# Fitting a minibinder to a thioredoxin domain

How can a small helical protein hold a surface where aromatic rings lie among polar side chains, exposed backbone and an acidic group? It has to cover the greasy patches while giving the polar atoms something in return for the water they lose. The target here is a thioredoxin domain-containing protein from Actinomycetota, possibly a single domain of it, and the binder has 73 residues.

Target sequence: MRVDSGERANLAFVATDPSTHLTVATMDGAEQTLSQWLTTFNLLVVVIDPYTHESGWIIPTTDRIFAHYEEADVRCAFLVTGNGDGARQYLGKYADRWLVLTDENRELVGSLSLDRLPALIHIGQDGSLVGSAEGWDPPQWRQVLEGVEEAMAWRSRPLLPTSEDPGAFEGTPALT

Starting binder: MTAEEKIALLDEYAEKFRSRLVLDGEDPEEVYERVKSADLELRIIILNNVVWKLIDDRELSRDQDRIREELNR

This is the structural model for those sequences.
């Protein structure tokens, strides 16, 4: 990584394929490797930093996105960079609706080479990173979701953004 | 700051906004008690959780940003 004069605006960060051997636990502690989570479906994951308030701004939007794909052949999940108790607290009622995975030590986040959270991540069953968007940027999120739709031959796209969604924001550092 | 000092700072913040500790229809007093019984990490999470649900409360959000800076010194 090249950092010029402490400025980050000109850095090029490119998310990469994750290490599929990493263990990824549910909020309740059930452990599987990432490759095991990918056995049946691609993953569509929204990564949340529970130690910030900014990640929370996109949770209702994420709920709408996951609901749109609820009957599709894609596994939708939150990935929370805290422990299970923290994930349950941060997501509240949404933790009862959706699969919640934890990455307490940020090993998966680091393996993906993410720079900013929240992030929208689409991982193929072969472990490849199909698409990613860091922070909340509606055009980039739509682009990731187009990839999900193409992979599933799904012909319907959620309305994004809506007037109830927040304005775009860069998010917070993924590795702090 | 020590963990105890961080807890005291977070307790002062929770007391200042006690009536506005609203989470998913929960009674603010129940949220306040949860903060007071939680360890440092969970206190941070609860209070950030409150801020994101009160996106239009500029005073609360600004205080959270200030506290984040203090906790990270």

All structures and effects on binding below come from computation, not experiment. Each variant is made from the best design so far, called the reference, and compared with it.

## 1. R68Q

Binder R68, on helix 4, forms a salt bridge with target E54 and a hydrogen bond with target H53. What happens with a neutral glutamine?

Result: The variant is predicted to bind more weakly, and its placement is uncertain. Glutamine can still hydrogen bond, so the missing charge or reach probably matters.

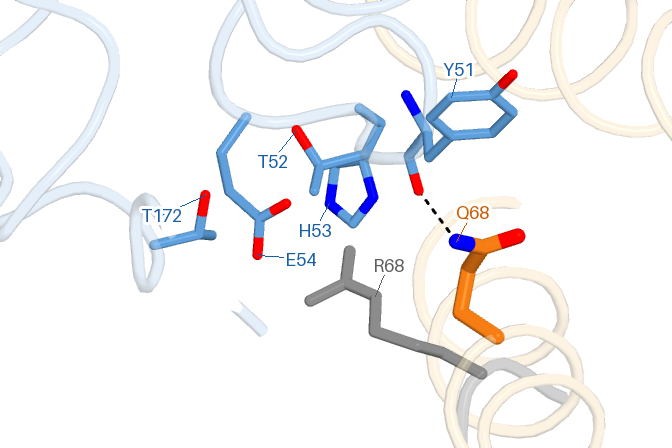
R68Q near target H53 and E54, with the old side chain gray, the new one orange and target residues blue. The close-ups each come from a single predicted structure, whose polar contacts are dashed; the description keeps to bonds found in a majority of the models.

## 2. I45Y

On helix 3, binder I45 nestles among target P50, Y51, G86, Q89 and Y90. How does an aromatic ring fare here?

Result: There is a large predicted loss, with no reliable bound arrangement. Tyrosine may be the wrong shape for the hollow that isoleucine fills.

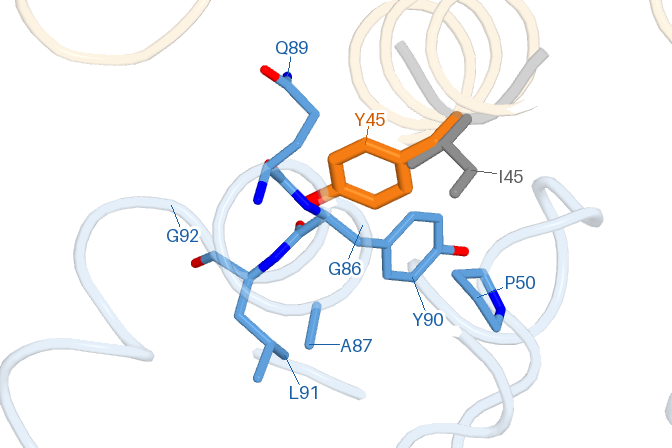
I45Y, overlaid on the reference pose, near target P50, G86, Q89 and Y90.

## 3. D65S

Binder D65, on helix 4, lies close to target E54, which is also negative. What does a small, uncharged serine do?

Result: The modelled interaction gets much stronger, and D65S enters the reference. S65 only grazes target H53 and E54, so relief of repulsion is the likely cause. Nearby, binder S61 gains a hydrogen bond to target H53, binder Q64 settles against that ring, and binder R68 meets target T52.

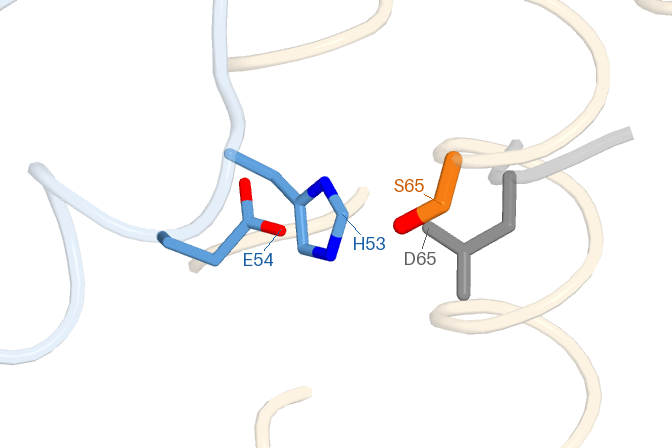
D65S beside target H53 and E54.

## 4. I45M+W52Q

Binder I45 sits in its hollow, while binder W52, further along helix 3, covers target H53, G56, I59, P60 and Y90. What if they become flexible methionine and polar glutamine?

Result: The pair is predicted to weaken binding greatly, and no dependable pose emerges. Both nonpolar patches may suffer, but the effects cannot be separated.

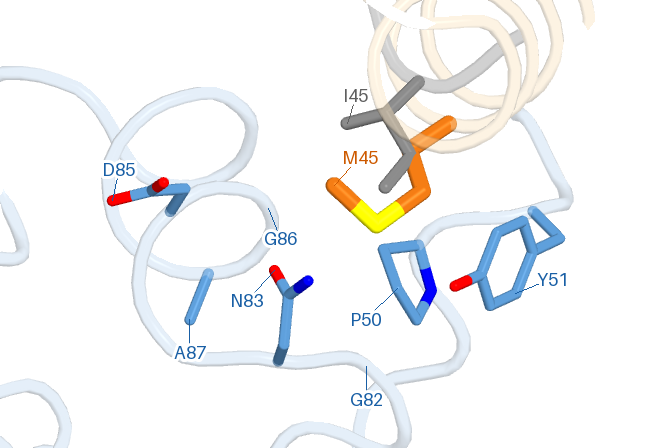
I45M, overlaid on the reference pose, near target P50, Y51 and G86.

## 5. E29A

Binder E29, on helix 2, has no lasting contact with the target. Does alanine make a difference?

Result: The modelled interaction gets weaker. A29 makes no consistent contact either, so the contacts do not explain this.

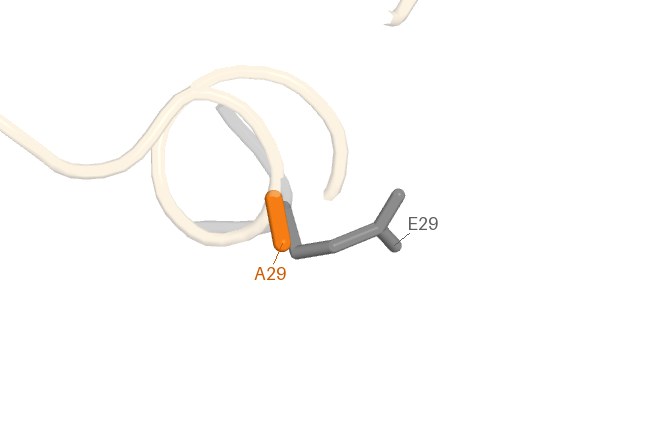
E29A, with no target residue close enough to draw.

## 6. E41Q+W52I

Binder E41, on helix 3, touches and hydrogen bonds to target Y51, and binder W52 spans the patch around target I59 and P60. How do an amide and a smaller hydrophobe compare?

Result: The modelled interface deteriorates sharply. Q41 touches target Y51 without the hydrogen bond. I52 retains target H53, G56 and Y90 but misses I59 and P60, and binder N49 leaves target Y90. Either change could be responsible.

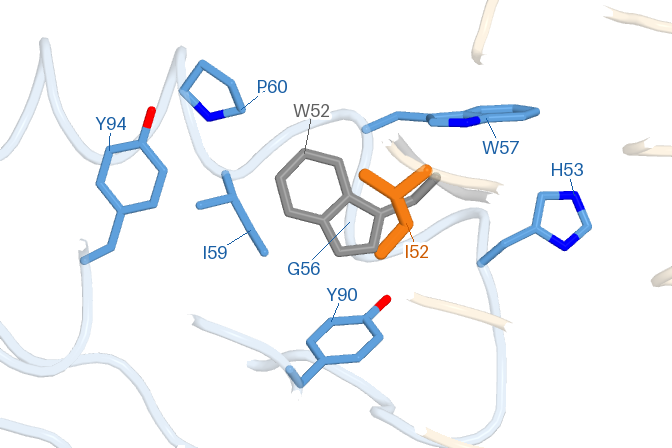
W52I among target H53, G56, I59, P60 and Y90.

## 7. I46V

Binder I46, on helix 3, rests against target Q89. What follows from trimming one carbon?

Result: The variant is predicted to bind far more weakly and cannot be placed with confidence. Valine may fall short of target Q89 or favor the helix less, though so modest a contact hardly explains the size of the effect.

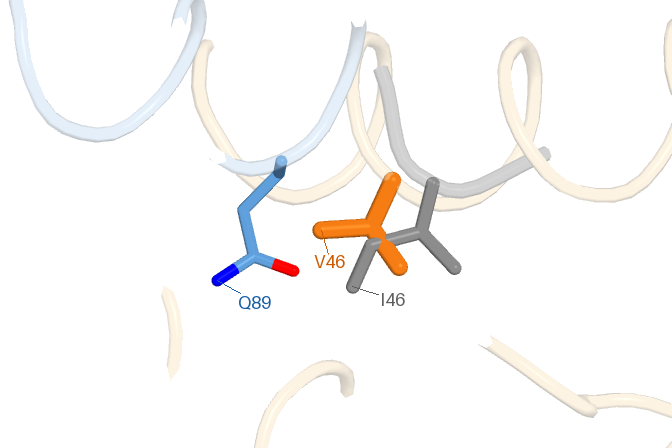
I46V beside target Q89.

## 8. N48F

Binder N48, on helix 3, hydrogen bonds to the target backbone at Y51 and H53 and lies against target T52 and H53. How does phenylalanine suit this spot?

Result: A large predicted loss follows, leaving the pose unresolved. The bulky ring cannot make those hydrogen bonds and probably crowds the backbone.

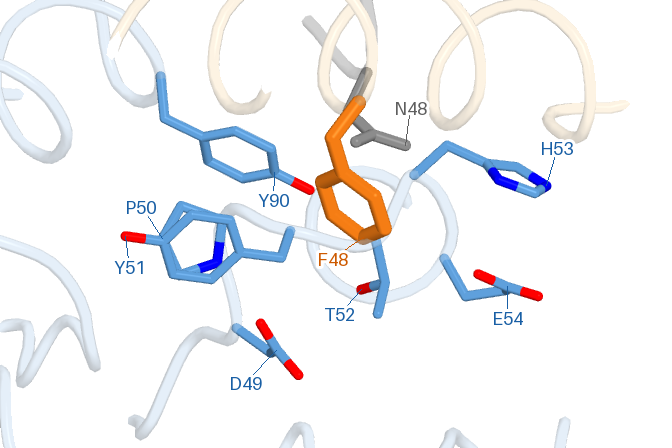
N48F, overlaid on the reference pose, near target Y51, T52 and H53.

## 9. I45T

Threonine branches like isoleucine but is smaller and carries a hydroxyl. What does it do in place of binder I45, against target P50, Y51 and Y90?

Result: It is predicted to weaken binding severely, with no trustworthy placement. Together with I45Y, this suggests that the hollow selects for both size and nonpolar character.

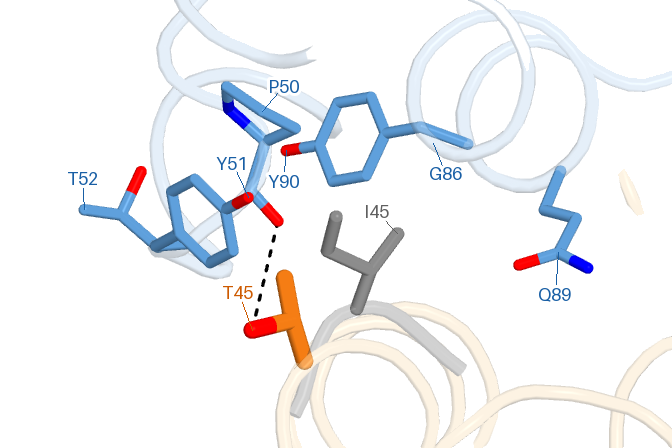
I45T among target P50, Y51, G86, Q89 and Y90.

## 10. R68L

Binder R68 now leans on target T52 while pairing with target E54. What if it becomes hydrophobic leucine?

Result: The modelled interaction gets much weaker, and the bound geometry is unclear. Like glutamine, leucine cannot form the salt bridge, a plausible common cause.

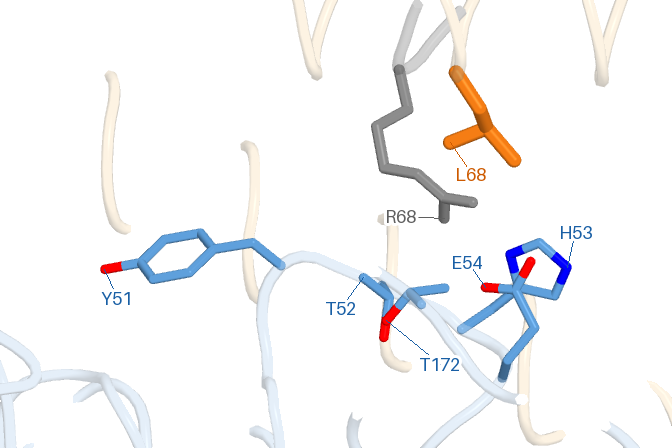
R68L, overlaid on the reference pose, near target T52 and E54.

## 11. N49S

Binder N49, on helix 3, touches target Y90. How does a shorter polar side chain fare?

Result: The variant is predicted to bind more tightly, so N49S joins D65S in the reference. S49 trades the ring contact for a hydrogen bond to the backbone of target Q89. A smaller residue may simply fit this edge more easily.

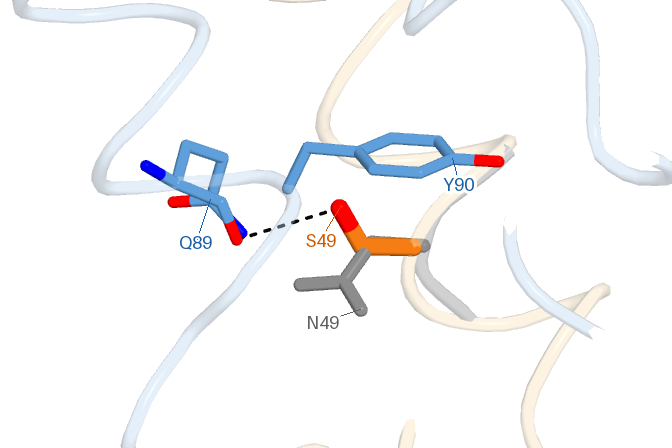
N49S beside target Q89 and Y90.

## 12. W52V

Besides covering its patch, binder W52 now hydrogen bonds to the backbone of target Y90. What happens with compact valine?

Result: The predicted loss is large. V52 reaches only target H53 and G56. Binder N48 loses its bond to the target H53 backbone and its contact with target Y90, and binder S49 loses its backbone bond too. Tryptophan's broad ring apparently helps seat its neighbors.

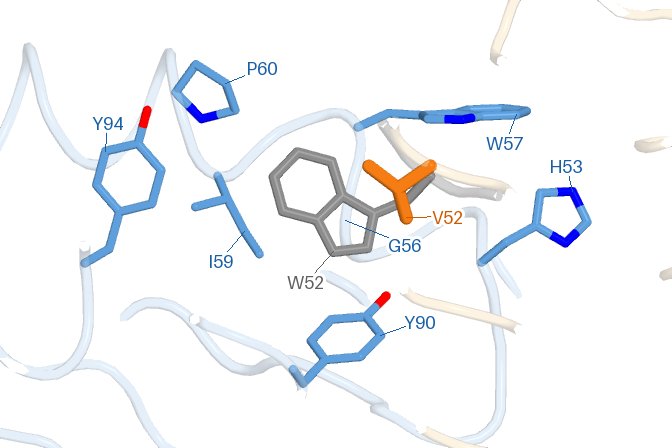
W52V among target H53, G56, I59, P60 and Y90.

## 13. N48H+R68Y

Binder N48 now bonds to the target backbone at P50, Y51 and H53, while binder R68 pairs with target E54. What do polar rings do at these positions?

Result: The modelled interface deteriorates greatly. H48 keeps the bonds to target Y51 and H53 but not P50, and Y68 touches target H53 with no salt bridge. Binder R34 and I45 part from target Q89, and binder I44 from target Y51. The binder may have shifted, though neither change can be singled out.

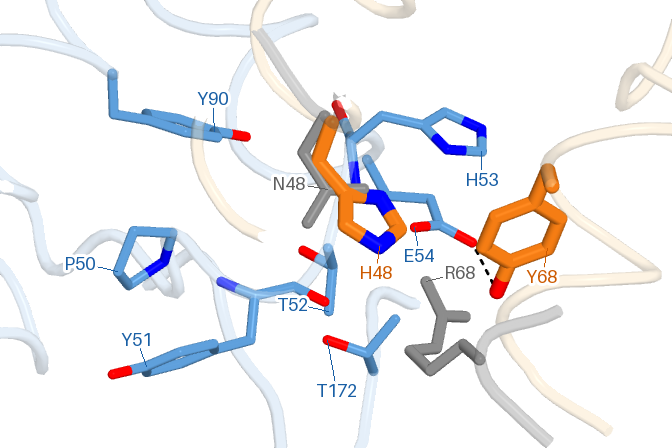
N48H+R68Y near target P50, Y51, H53 and E54.

## 14. S49T+S61D

Binder S49 bonds to the backbone of target Q89, and binder S61, on helix 4, to target H53. What comes of adding a methyl group to one and a negative charge to the other?

Result: Together they are predicted to weaken binding. T49 swaps its backbone bond for contact with target Y90, which binder N48 no longer touches. D61 keeps the bond to target H53 and also lies against it. Crowding at 49 or extra acid in the vicinity of target E54 could be the cost.

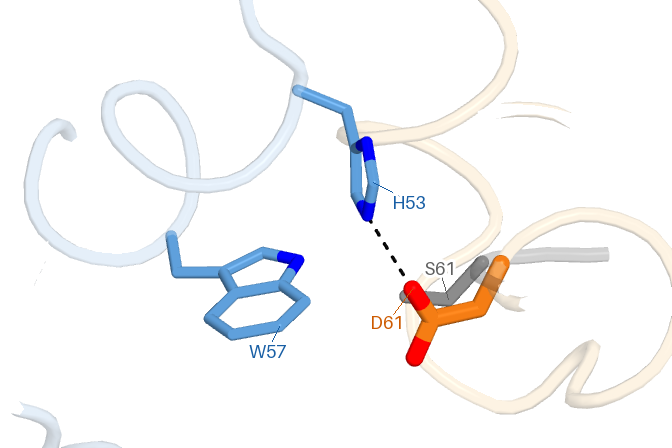
S61D beside target H53 and W57.

## 15. S61A+Q64M

On helix 4, binder S61 hydrogen bonds to target H53, and binder Q64 rests against it. What if both become nonpolar?

Result: The modelled interface improves, and both changes enter the reference. A61 and M64 each touch target H53. The S61 hydrogen bond disappears, as do the bonds from binder N48 and S49 to the target backbone at P50 and Q89, and N48's contact with target Y90. Nonpolar cover for the histidine may outweigh these losses, though the credit belongs to the pair.

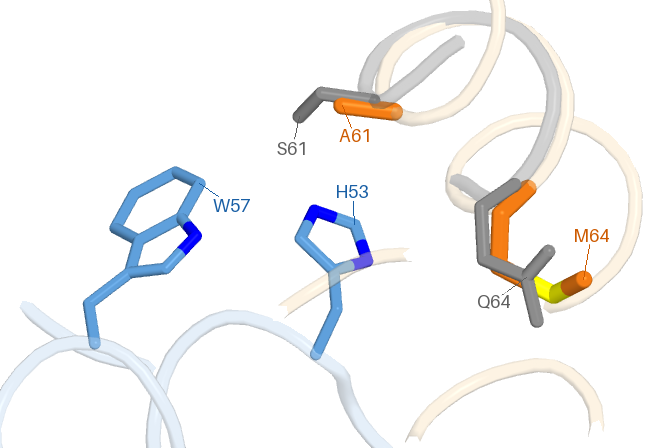
S61A+Q64M beside target H53 and W57.

## 16. R68Y

Binder R68 still touches target T52 and pairs with target E54. How does tyrosine do as a lone change?

Result: The variant is predicted to bind much more weakly. Y68 lies against target Y51 and T52, without the salt bridge. Binder S49 regains its backbone bond, but binder I55 and A61 leave target W57 and H53, respectively. Every replacement tried at 68 removes the positive charge, the likeliest shared problem.

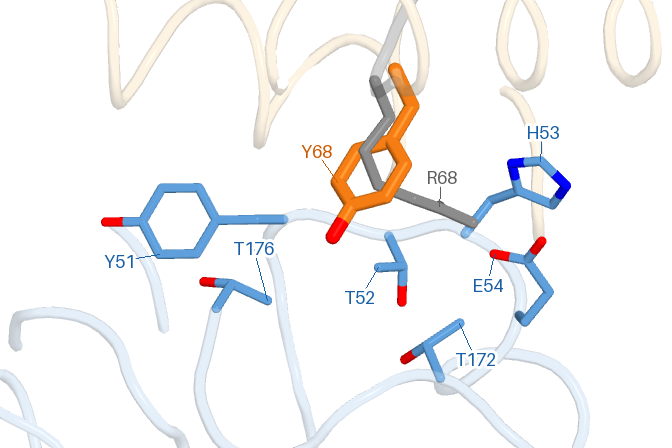
R68Y near target Y51, T52 and E54.

## What this target wants

The best design carries N49S+S61A+Q64M+D65S. Its modelled interface is confident, and it is predicted to bind far more tightly than the start.

Final binder: MTAEEKIALLDEYAEKFRSRLVLDGEDPEEVYERVKSADLELRIIILNSVVWKLIDDRELARDMSRIREELNR

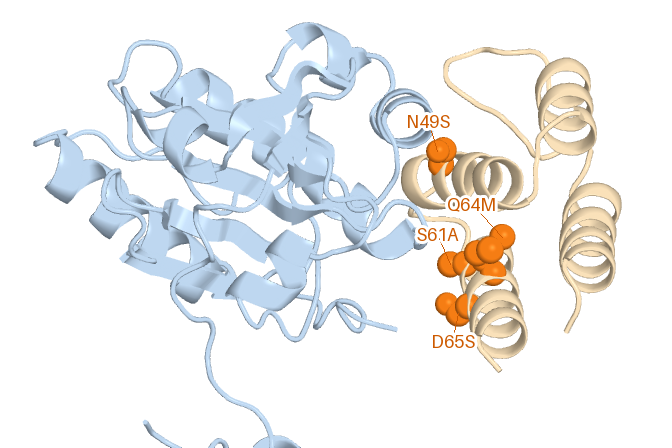
The final complex, with the target pale blue, the binder pale orange and the side chains of N49S+S61A+Q64M+D65S as orange spheres.

The predictions favor an interface carried by binder helix 3. Isoleucine at 45 fills the hollow beside target P50 and Y90, asparagine at 48 satisfies exposed target backbone, and tryptophan at 52 stretches from target H53 to P60 and Y94. Isoleucine at 46 and a small serine at 49 suit the edge near target Q89.

On binder helix 4, they favor arginine at 68 opposite target E54, a small neutral residue at 65, and a nonpolar pair at 61 and 64 against target H53. They argue against placing an acid beside target E54 and, on the binder, against removing the charge at 68, shrinking 46 or 52, putting a large ring at 45 or 48, or making 45 polar.